The target is a bacterial quercetin 2,3-dioxygenase.

Target sequence: MQRRKFLSSATMASTVAVTAALGTASSEAKAHDRTEKGFVVKAGQSRFGETTRLGGINPNDIKISARDTDGLLTVFEYLGNEKGGPPLHLHPHQDEIFCVIEGRYLFEVGGEKHQLAAGDTIFLPRQVPHTFAQLTEHGKMIFFFQPSGKMEEFFRKLGTLKSEPSPPEGAQLFADHDMQVVGPPLNVD

Starting minibinder: MTVLERQIKYLDELVKKYGKENPEGFKELKEALEEIKEAIKGETTEEEEKEYQLKLAEAFYVAISLM

The two are predicted to dock like this:
């Protein structure tokens, strides 16, 4: 009998939207890695043509990369096709910002809950536990990390998984990308 | 409050809320939680703290499946 328990597929499917929050890039400060030319990334398209689907159904694409900003900023577009969201977690070294474009979301930050709709923006400071849950069947957000840290790598790795990670794999994935899980996801019946 | 303290607080709350309805399912999780609570009363190394944090992170995934 294996005692290395793992989350059910339904639980990991509910927490696939956790993955909407983070990617990684390791940036050592010695070399400048910043574009000197402005550019446009169209809605639904990614910065380098690379596409990612979280849980197989939720597009989550880089719009502005750490490669463009000397590691100071990364920007994602998330299209959520399911309700729910990630477990409660924190980033020791990244601030996170969400702008809701479509749908409704419940956010928790520092123990306080906030409902957001199209046009709303929330700031999630580093070291403060936070999570969210999509309340509508479909939703769309733009979200940012400053600095980018390992967040582009995190989402790339998560987006390549063939199945939901086991509990130890999921916990390790967060820890490997400078995050820590500190509580359960929000319940959205 | 530290990361470990937050994890313990939230996991205690989950066990209290759902453990009575599913005592067999929560038995091992509760035992692991109490073991870690006892272990951290003394000094812990940075490596031990990280290991406890990972175990408690995993426990949240397990607890969700039991609720």
């Amino acid at each position: 009998m294996q005692r290395r328990k793992f989350l059910s597929s339904a639980t990991m499917a509910s927490t696939v939207a956790v993955t909407a929050a983070l990617g990684t890039a390791s940036s050592e400060a010695k070399a400048h890695d910043r574009t000197e030319k402005g550019f446009v990334v169209k809605a639904g398209q990614s910065r380098f043509g690379e596409t990612t689907r979280l849980g197989g159904i939720n597009p989550n694409d880089i719009k502005i990369s750490a490669r463009d900003t000397d590691g100071l900023l990364t920007v994602f577009e998330y299209l959520g096709n399911e309700k729910g969201g990630p477990p409660l977690h924190l980033h020791p070294h990244q601030d996170e910002i969400f702008c809701v474009i479509e749908g409704r979301y419940l956010f928790e930050v520092g123990g306080e809950k906030h409902q957001l709709a199209a046009g709303d923006t929330i700031f999630l400071p580093r070291q403060v536990p936070h999570t969210f849950a999509q309340l509508t069947e479909h939703g769309k957000m733009i979200f940012f990390f400053q600095p980018s840290g390992k967040m582009e790598e995190f989402f790339r790795k998560l987006g390549t998984l063939k199945s939901e990670p086991s509990p130890p794999e999921g916990a390790q994935l967060f820890a490997d990308h400078d995050m820590q899980v500190v509580g359960p996801p929000l319940n959205v019946d | 409050m530290t990361v470990l303290e937050r994890q313990i607080k939230y996991l205690d709350e989950l066990v209290k809320k759902y453990g009575k309805e599913n005592p067999e399912g929560f038995k091992e999780l509760k035992e692991a939680l109490e073991e870690i609570k006892e272990a951290i009363k003394g000094e812990t190394t940075e490596e031990e703290e990280k290991e406890y944090q990972l175990k408690l992170a995993e426990a949240f995934y397990v607890a969700i499946s039991l609720m």

Every structure and effect described here comes from computer modelling, and is plausible but untested.

## Positions 6, 58 and 64

True or false: changing the binder's arginine 6 to leucine, glutamate 58 to phenylalanine and isoleucine 64 to methionine would favor binding? False; predicted binding is about the same, so the starting design remains the baseline.

Leu6, on the first helix, inherits arginine's contact with target Pro129. On the third helix, Phe58 trades the target's Pro167 for Ala171 while keeping Pro168, and Met64 keeps Pro185 but loses Pro184. Gains and losses may simply cancel.

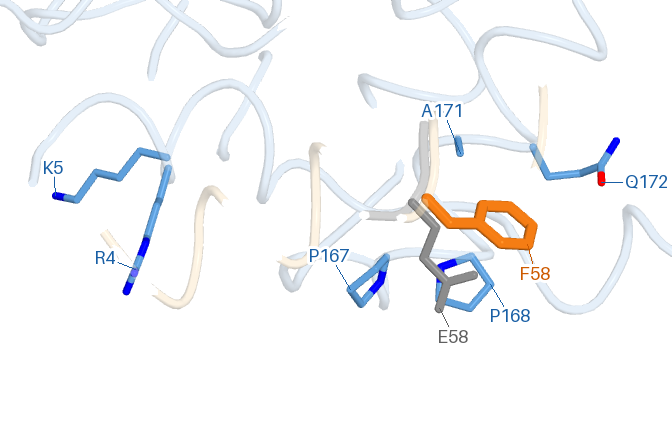
Glutamate 58 to phenylalanine near target Pro167, Pro168 and Ala171, with the old side chain gray, the new one orange and the target blue. Only one of the repeated predictions is pictured each time, with dashes for its possible hydrogen bonds; a bond that most other predictions lack is treated as absent in the text.

## Positions 7, 53 and 61

Would skipping a design with glutamine 7 to glutamate, glutamine 53 to phenylalanine and tyrosine 61 to phenylalanine mean missing a better binder? No; predicted binding declines, and the baseline stays.

The model cannot place this design reliably. In the baseline, Gln7 hydrogen-bonds to the backbone of target Val181, Gln53 hydrogen-bonds to target Gln180, and Tyr61 lies against target Pro167, Gly170 and Ala171. Disturbing both hydrogen bonds could explain the decline.

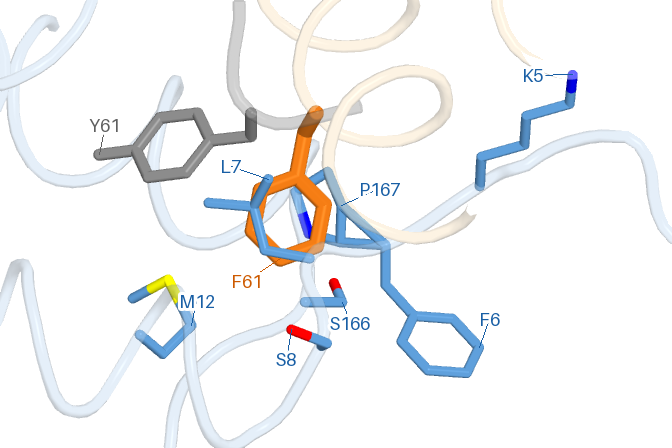
Overlay of tyrosine 61 to phenylalanine near target Ser166 and Pro167.

## Positions 6 and 7

Do arginine 6 to glutamine and glutamine 7 to asparagine weaken binding? Yes, the model predicts so, and neither is kept.

No dependable pose emerges. Asparagine is a carbon shorter than glutamine and may not reach the target's Val181 backbone, though altering the contact with target Pro129 at position 6 could also contribute.

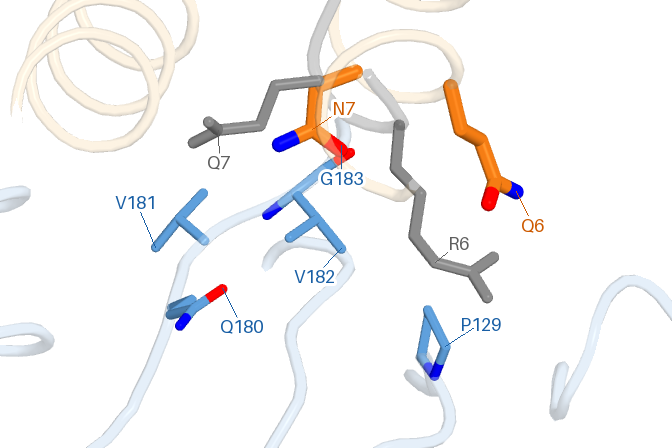
Glutamine 7 to asparagine and arginine 6 to glutamine, with target Pro129, Val181 and Val182.

## Positions 14, 28 and 58

Taken together, do leucine 14 to tryptophan, glutamate 28 to tryptophan and glutamate 58 to valine enhance affinity, reduce it or leave it alone? They reduce predicted affinity and are set aside.

Glu28, on the second helix, has no consistent target contact. Tryptophan may be too bulky where Leu14 meets target Pro184, and valine too short to follow Glu58 along target Pro167 and Pro168. With the pose uncertain, these remain guesses.

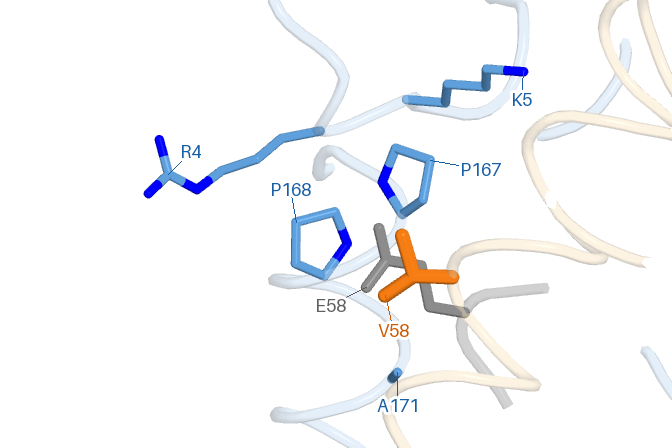
Overlay of glutamate 58 to valine near target Pro167 and Pro168.

## Position 60

Is phenylalanine 60 to threonine tolerated without loss of affinity? Yes, and predicted affinity improves greatly, making this design the baseline.

Phe60, on the third helix, spans the target from Val181 to Pro184, whereas Thr60 touches only Val181. The binder shifts: Val3 meets target Pro92, and Arg6 leaves target Pro129 to hydrogen-bond with Gln127. Gln7 loses its backbone hydrogen bond. The contacts alone do not explain so large a gain, but the ring may have kept the helices from settling comfortably.

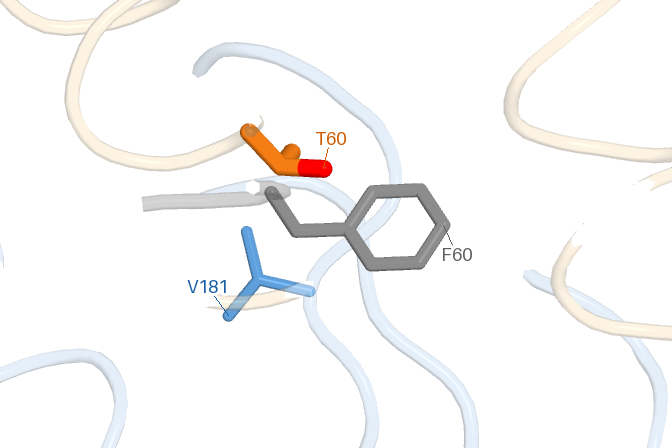
Overlay of phenylalanine 60 to threonine beside target Val181.

## Positions 3, 6 and 60

Would you expect valine 3 to threonine, arginine 6 to tyrosine and threonine 60 to isoleucine to destabilise the complex? No, the model predicts a more stable complex, and all three enter the baseline.

The pose moves again. Thr3 meets target Gln180 instead of Pro92. Tyr6 gives up the hydrogen bond to target Gln127 and covers Leu90, Pro129 and Val182, a nonpolar patch suited to a ring. Ile60 moves from target Val181 to Val182 and Gly183. Gln7 regains its backbone bond, and the binder's Tyr10 returns to target Leu88. The credit belongs to the set.

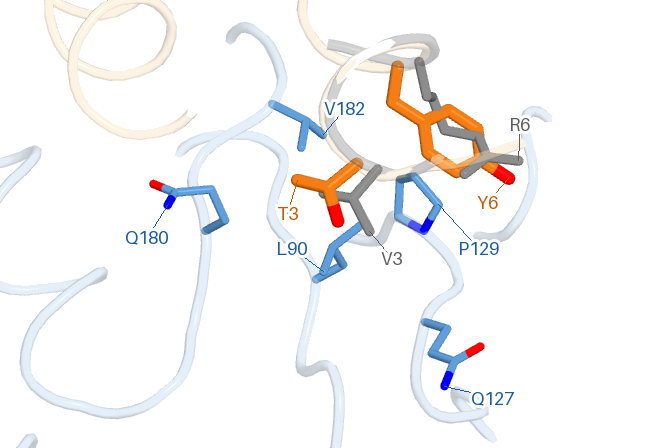
Overlay of arginine 6 to tyrosine and valine 3 to threonine, with target Leu90, Pro129, Gln180 and Val182.

## Positions 3, 53 and 57

True or false: threonine 3 to arginine, glutamine 53 to arginine and alanine 57 to glutamine would favor binding? False; they are predicted to disfavor it strongly, and the baseline holds.

Thr3 and Gln53 both touch target Gln180, while Ala57 sits against target Ala171. The new design has no clear pose. All three replacements are longer, so crowding is plausible, as is repulsion between the two arginines.

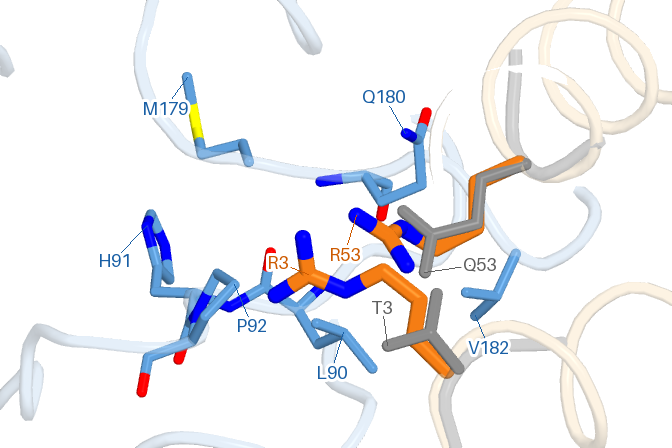
Overlay of threonine 3 to arginine and glutamine 53 to arginine around target Gln180.

## Positions 14, 53 and 61

Would passing over leucine 14 to isoleucine, glutamine 53 to glutamate and tyrosine 61 to phenylalanine mean missing a better binder? No, predicted binding is about the same, so the baseline is unchanged.

Ile14 still meets target Pro184, while Glu53 only grazes target Gln180. Phe61 keeps tyrosine's partners on the target (Pro167, Gly170, Ala171, Phe174 and Val181) and adds Pro87, suggesting that the hydroxyl is dispensable. Each replacement is close in size to the original.

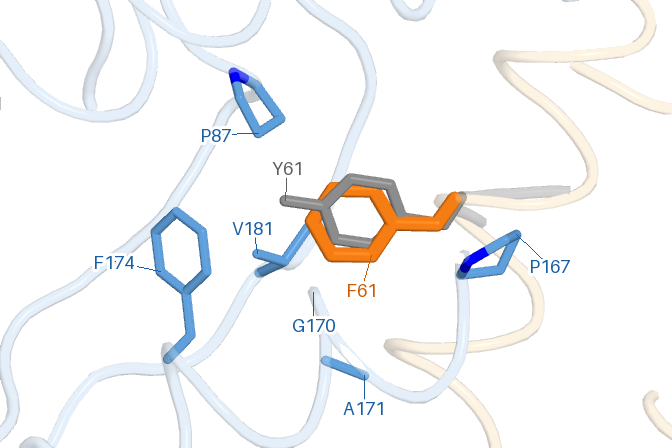
Overlay of tyrosine 61 to phenylalanine among target Pro87, Pro167, Ala171, Phe174 and Val181.

## An aromatic ring at 53

Does glutamine 53 to tyrosine weaken binding? Yes, sharply in the prediction, and Gln53 stays.

This substitution alone leaves the model unsure where the binder sits. A broad, rigid ring may fit poorly where flexible glutamine rests against target Gln180.

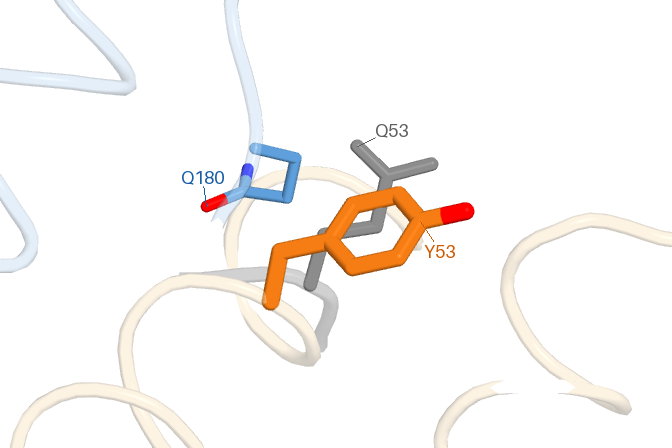
Overlay of glutamine 53 to tyrosine beside target Gln180.

## A branched side chain at 53

How would you categorise glutamine 53 to valine: affinity-enhancing, reducing or neutral? It strongly reduces predicted affinity and is discarded.

Again no reliable pose appears, so excess bulk cannot be the whole story. Valine is short, nonpolar and less suited to a helix. Since glutamate is accommodated in the earlier combination, the site beside target Gln180 seems to prefer glutamine's shape and a polar tip.

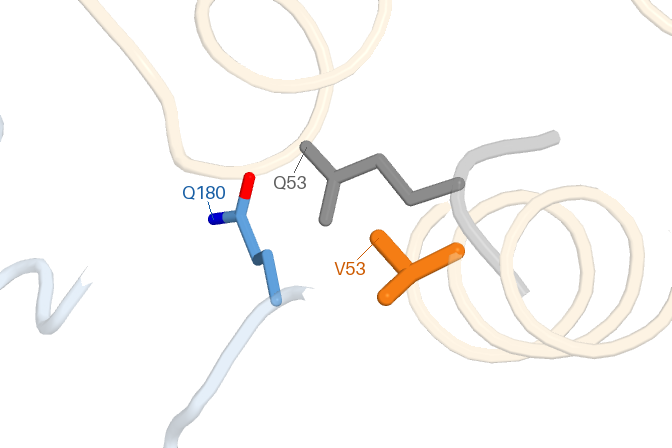
Glutamine 53 to valine beside target Gln180.

## Positions 10 and 60

Are tyrosine 10 to arginine and isoleucine 60 to glutamine tolerated without loss of affinity? No, much of the predicted affinity is lost, and the baseline stands.

Tyr10 and Ile60 converge from separate helices on target Val182 and Gly183, with Tyr10 also covering Leu88. Long polar side chains probably suit this greasy surface poorly. Polar threonine does well at 60, however, and without a trustworthy pose neither substitution can be singled out.

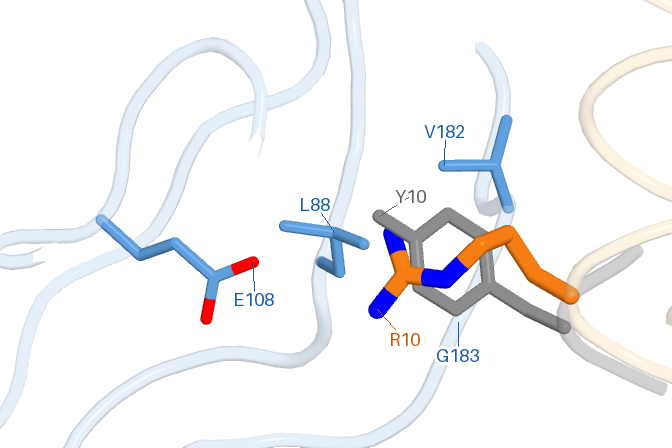
Overlay of tyrosine 10 to arginine near target Leu88, Glu108, Val182 and Gly183.

## Positions 7 and 54

Would you expect glutamine 7 to asparagine and leucine 54 to serine to destabilise the complex? Yes, severely according to the model, so both are dropped.

The binder's placement becomes uncertain. Asn7 may fall short of the target's Val181 backbone, while small, polar serine likely gives up Leu54's packing against target Ala171 and Gln172.

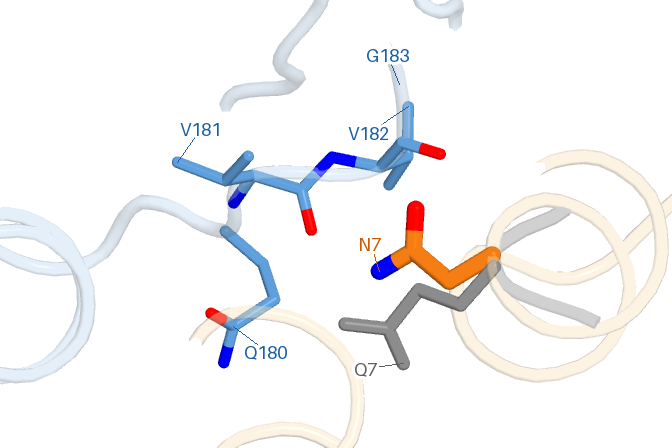
Overlay of glutamine 7 to asparagine near target Val181 and Val182.

## A charge at 64

True or false: isoleucine 64 to glutamate would favor binding? False; predicted binding is far weaker, and Ile64 remains.

Isoleucine lies against target Pro184 and Pro185, but glutamate retains only Pro184. Although Ile60 picks up target Val181, Tyr10 loses target Leu88 and Val182, and Leu14 loses target Pro184. A carboxylate gains little from proline rings and seems to unsettle the surrounding packing.

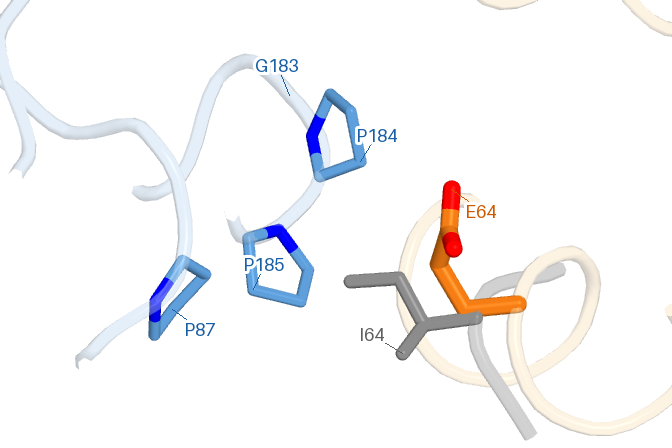
Isoleucine 64 to glutamate beside target Pro184 and Pro185.

## A shorter side chain at 64

Would leaving out isoleucine 64 to valine mean missing a better binder? No, it is predicted to bind about as well, and the baseline keeps isoleucine.

Val64 still touches both target prolines, Pro184 and Pro185. Alongside the glutamate result, this suggests that nonpolar character matters more here than exact length.

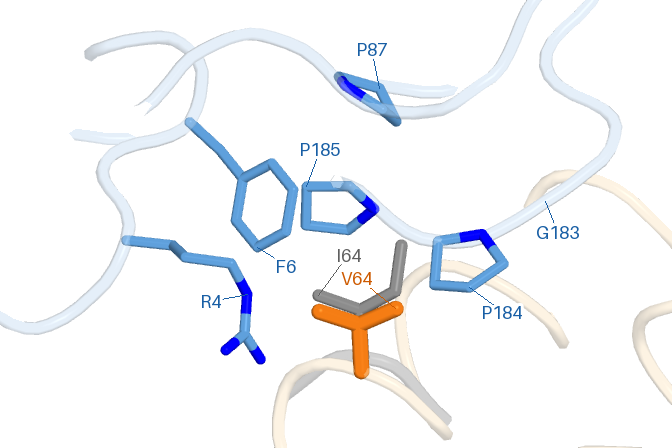
Isoleucine 64 to valine beside target Pro184 and Pro185.

## Position 14

Does leucine 14 to phenylalanine weaken binding? Yes, the predicted drop is large, so Leu14 is retained.

The ring adds target Gly183 to leucine's contact with Pro184, but the binder shifts. Despite some new contacts, including a hydrogen bond from the Thr3 backbone to target Gln180, Tyr6 comes away from target Leu90 and Pro129. Extra bulk at one end of the helix apparently disturbs packing farther along.

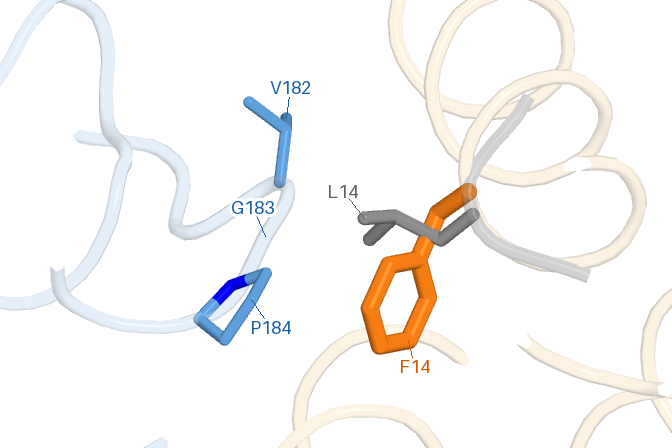
Overlay of leucine 14 to phenylalanine near target Gly183 and Pro184.

## Positions 61 and 65

Are tyrosine 61 to leucine and serine 65 to glutamate, as a pair, affinity-enhancing, reducing or neutral? They enhance predicted affinity, and both join the baseline.

Leu61 keeps the target's Pro167, Gly170, Ala171 and Val181 but lets go of Phe174, and the binder's Ala57 loses target Ala171. Ser65 makes no lasting contact, whereas Glu65 forms a salt bridge with target Arg3 and rests against Pro167. That charge pair is an appealing explanation, though neither substitution is tried alone.

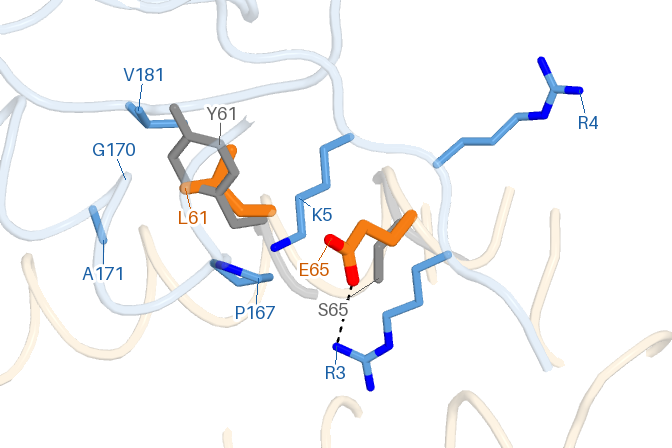
Tyrosine 61 to leucine and serine 65 to glutamate, with target Arg3, Pro167, Ala171 and Val181.

## Positions 6 and 57

Are tyrosine 6 to methionine and alanine 57 to leucine tolerated without loss of affinity? No, predicted affinity falls steeply, and neither is adopted.

The model finds no convincing pose. Methionine lacks the flat ring covering target Leu90, Pro129 and Val182. Ala57 only brushes target Ala171, Gln180 and Val181, yet the gap may be too narrow for leucine.

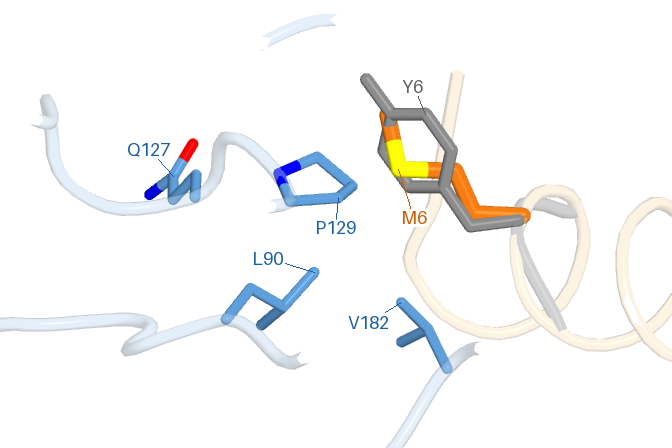
Overlay of tyrosine 6 to methionine near target Leu90, Pro129 and Val182.

## What the target wants

The best design carries Thr3, Tyr6, Ile60, Leu61 and Glu65. It has a confidently modelled interface and is predicted to bind far better than the starting design.

Its sequence: MTTLEYQIKYLDELVKKYGKENPEGFKELKEALEEIKEAIKGETTEEEEKEYQLKLAEAILVAIELM

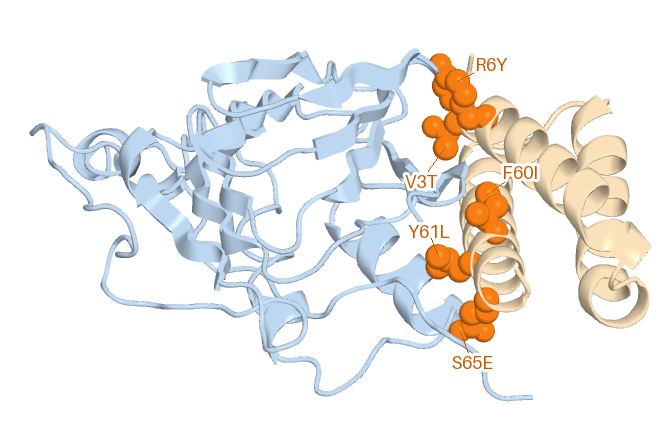
The final complex, with the target pale blue, the binder pale orange and side chains that differ from the start as orange spheres.

The predictions favor a binder whose first and third helices enclose the target's stretch from Gln180 to Pro185. Tyrosines at binder positions 6 and 10 cover the nonpolar surface around target Leu88, Leu90, Pro129 and Val182. Moderately sized aliphatic side chains suit 14, 54, 60, 61 and 64, though phenylalanine also fits at 61.

Polar residues complete the modelled fit: Gln7 bonds to the target's Val181 backbone, Thr3 and Gln53 flank target Gln180, and Glu65 pairs with target Arg3.

The clearest predicted warnings, from single substitutions, are against phenylalanine at 14 or 60, tyrosine or valine at 53, and glutamate at 64. Combined substitutions suggest, less firmly, keeping Gln7, leaving position 57 small, and avoiding arginine at 3, 10 and 53.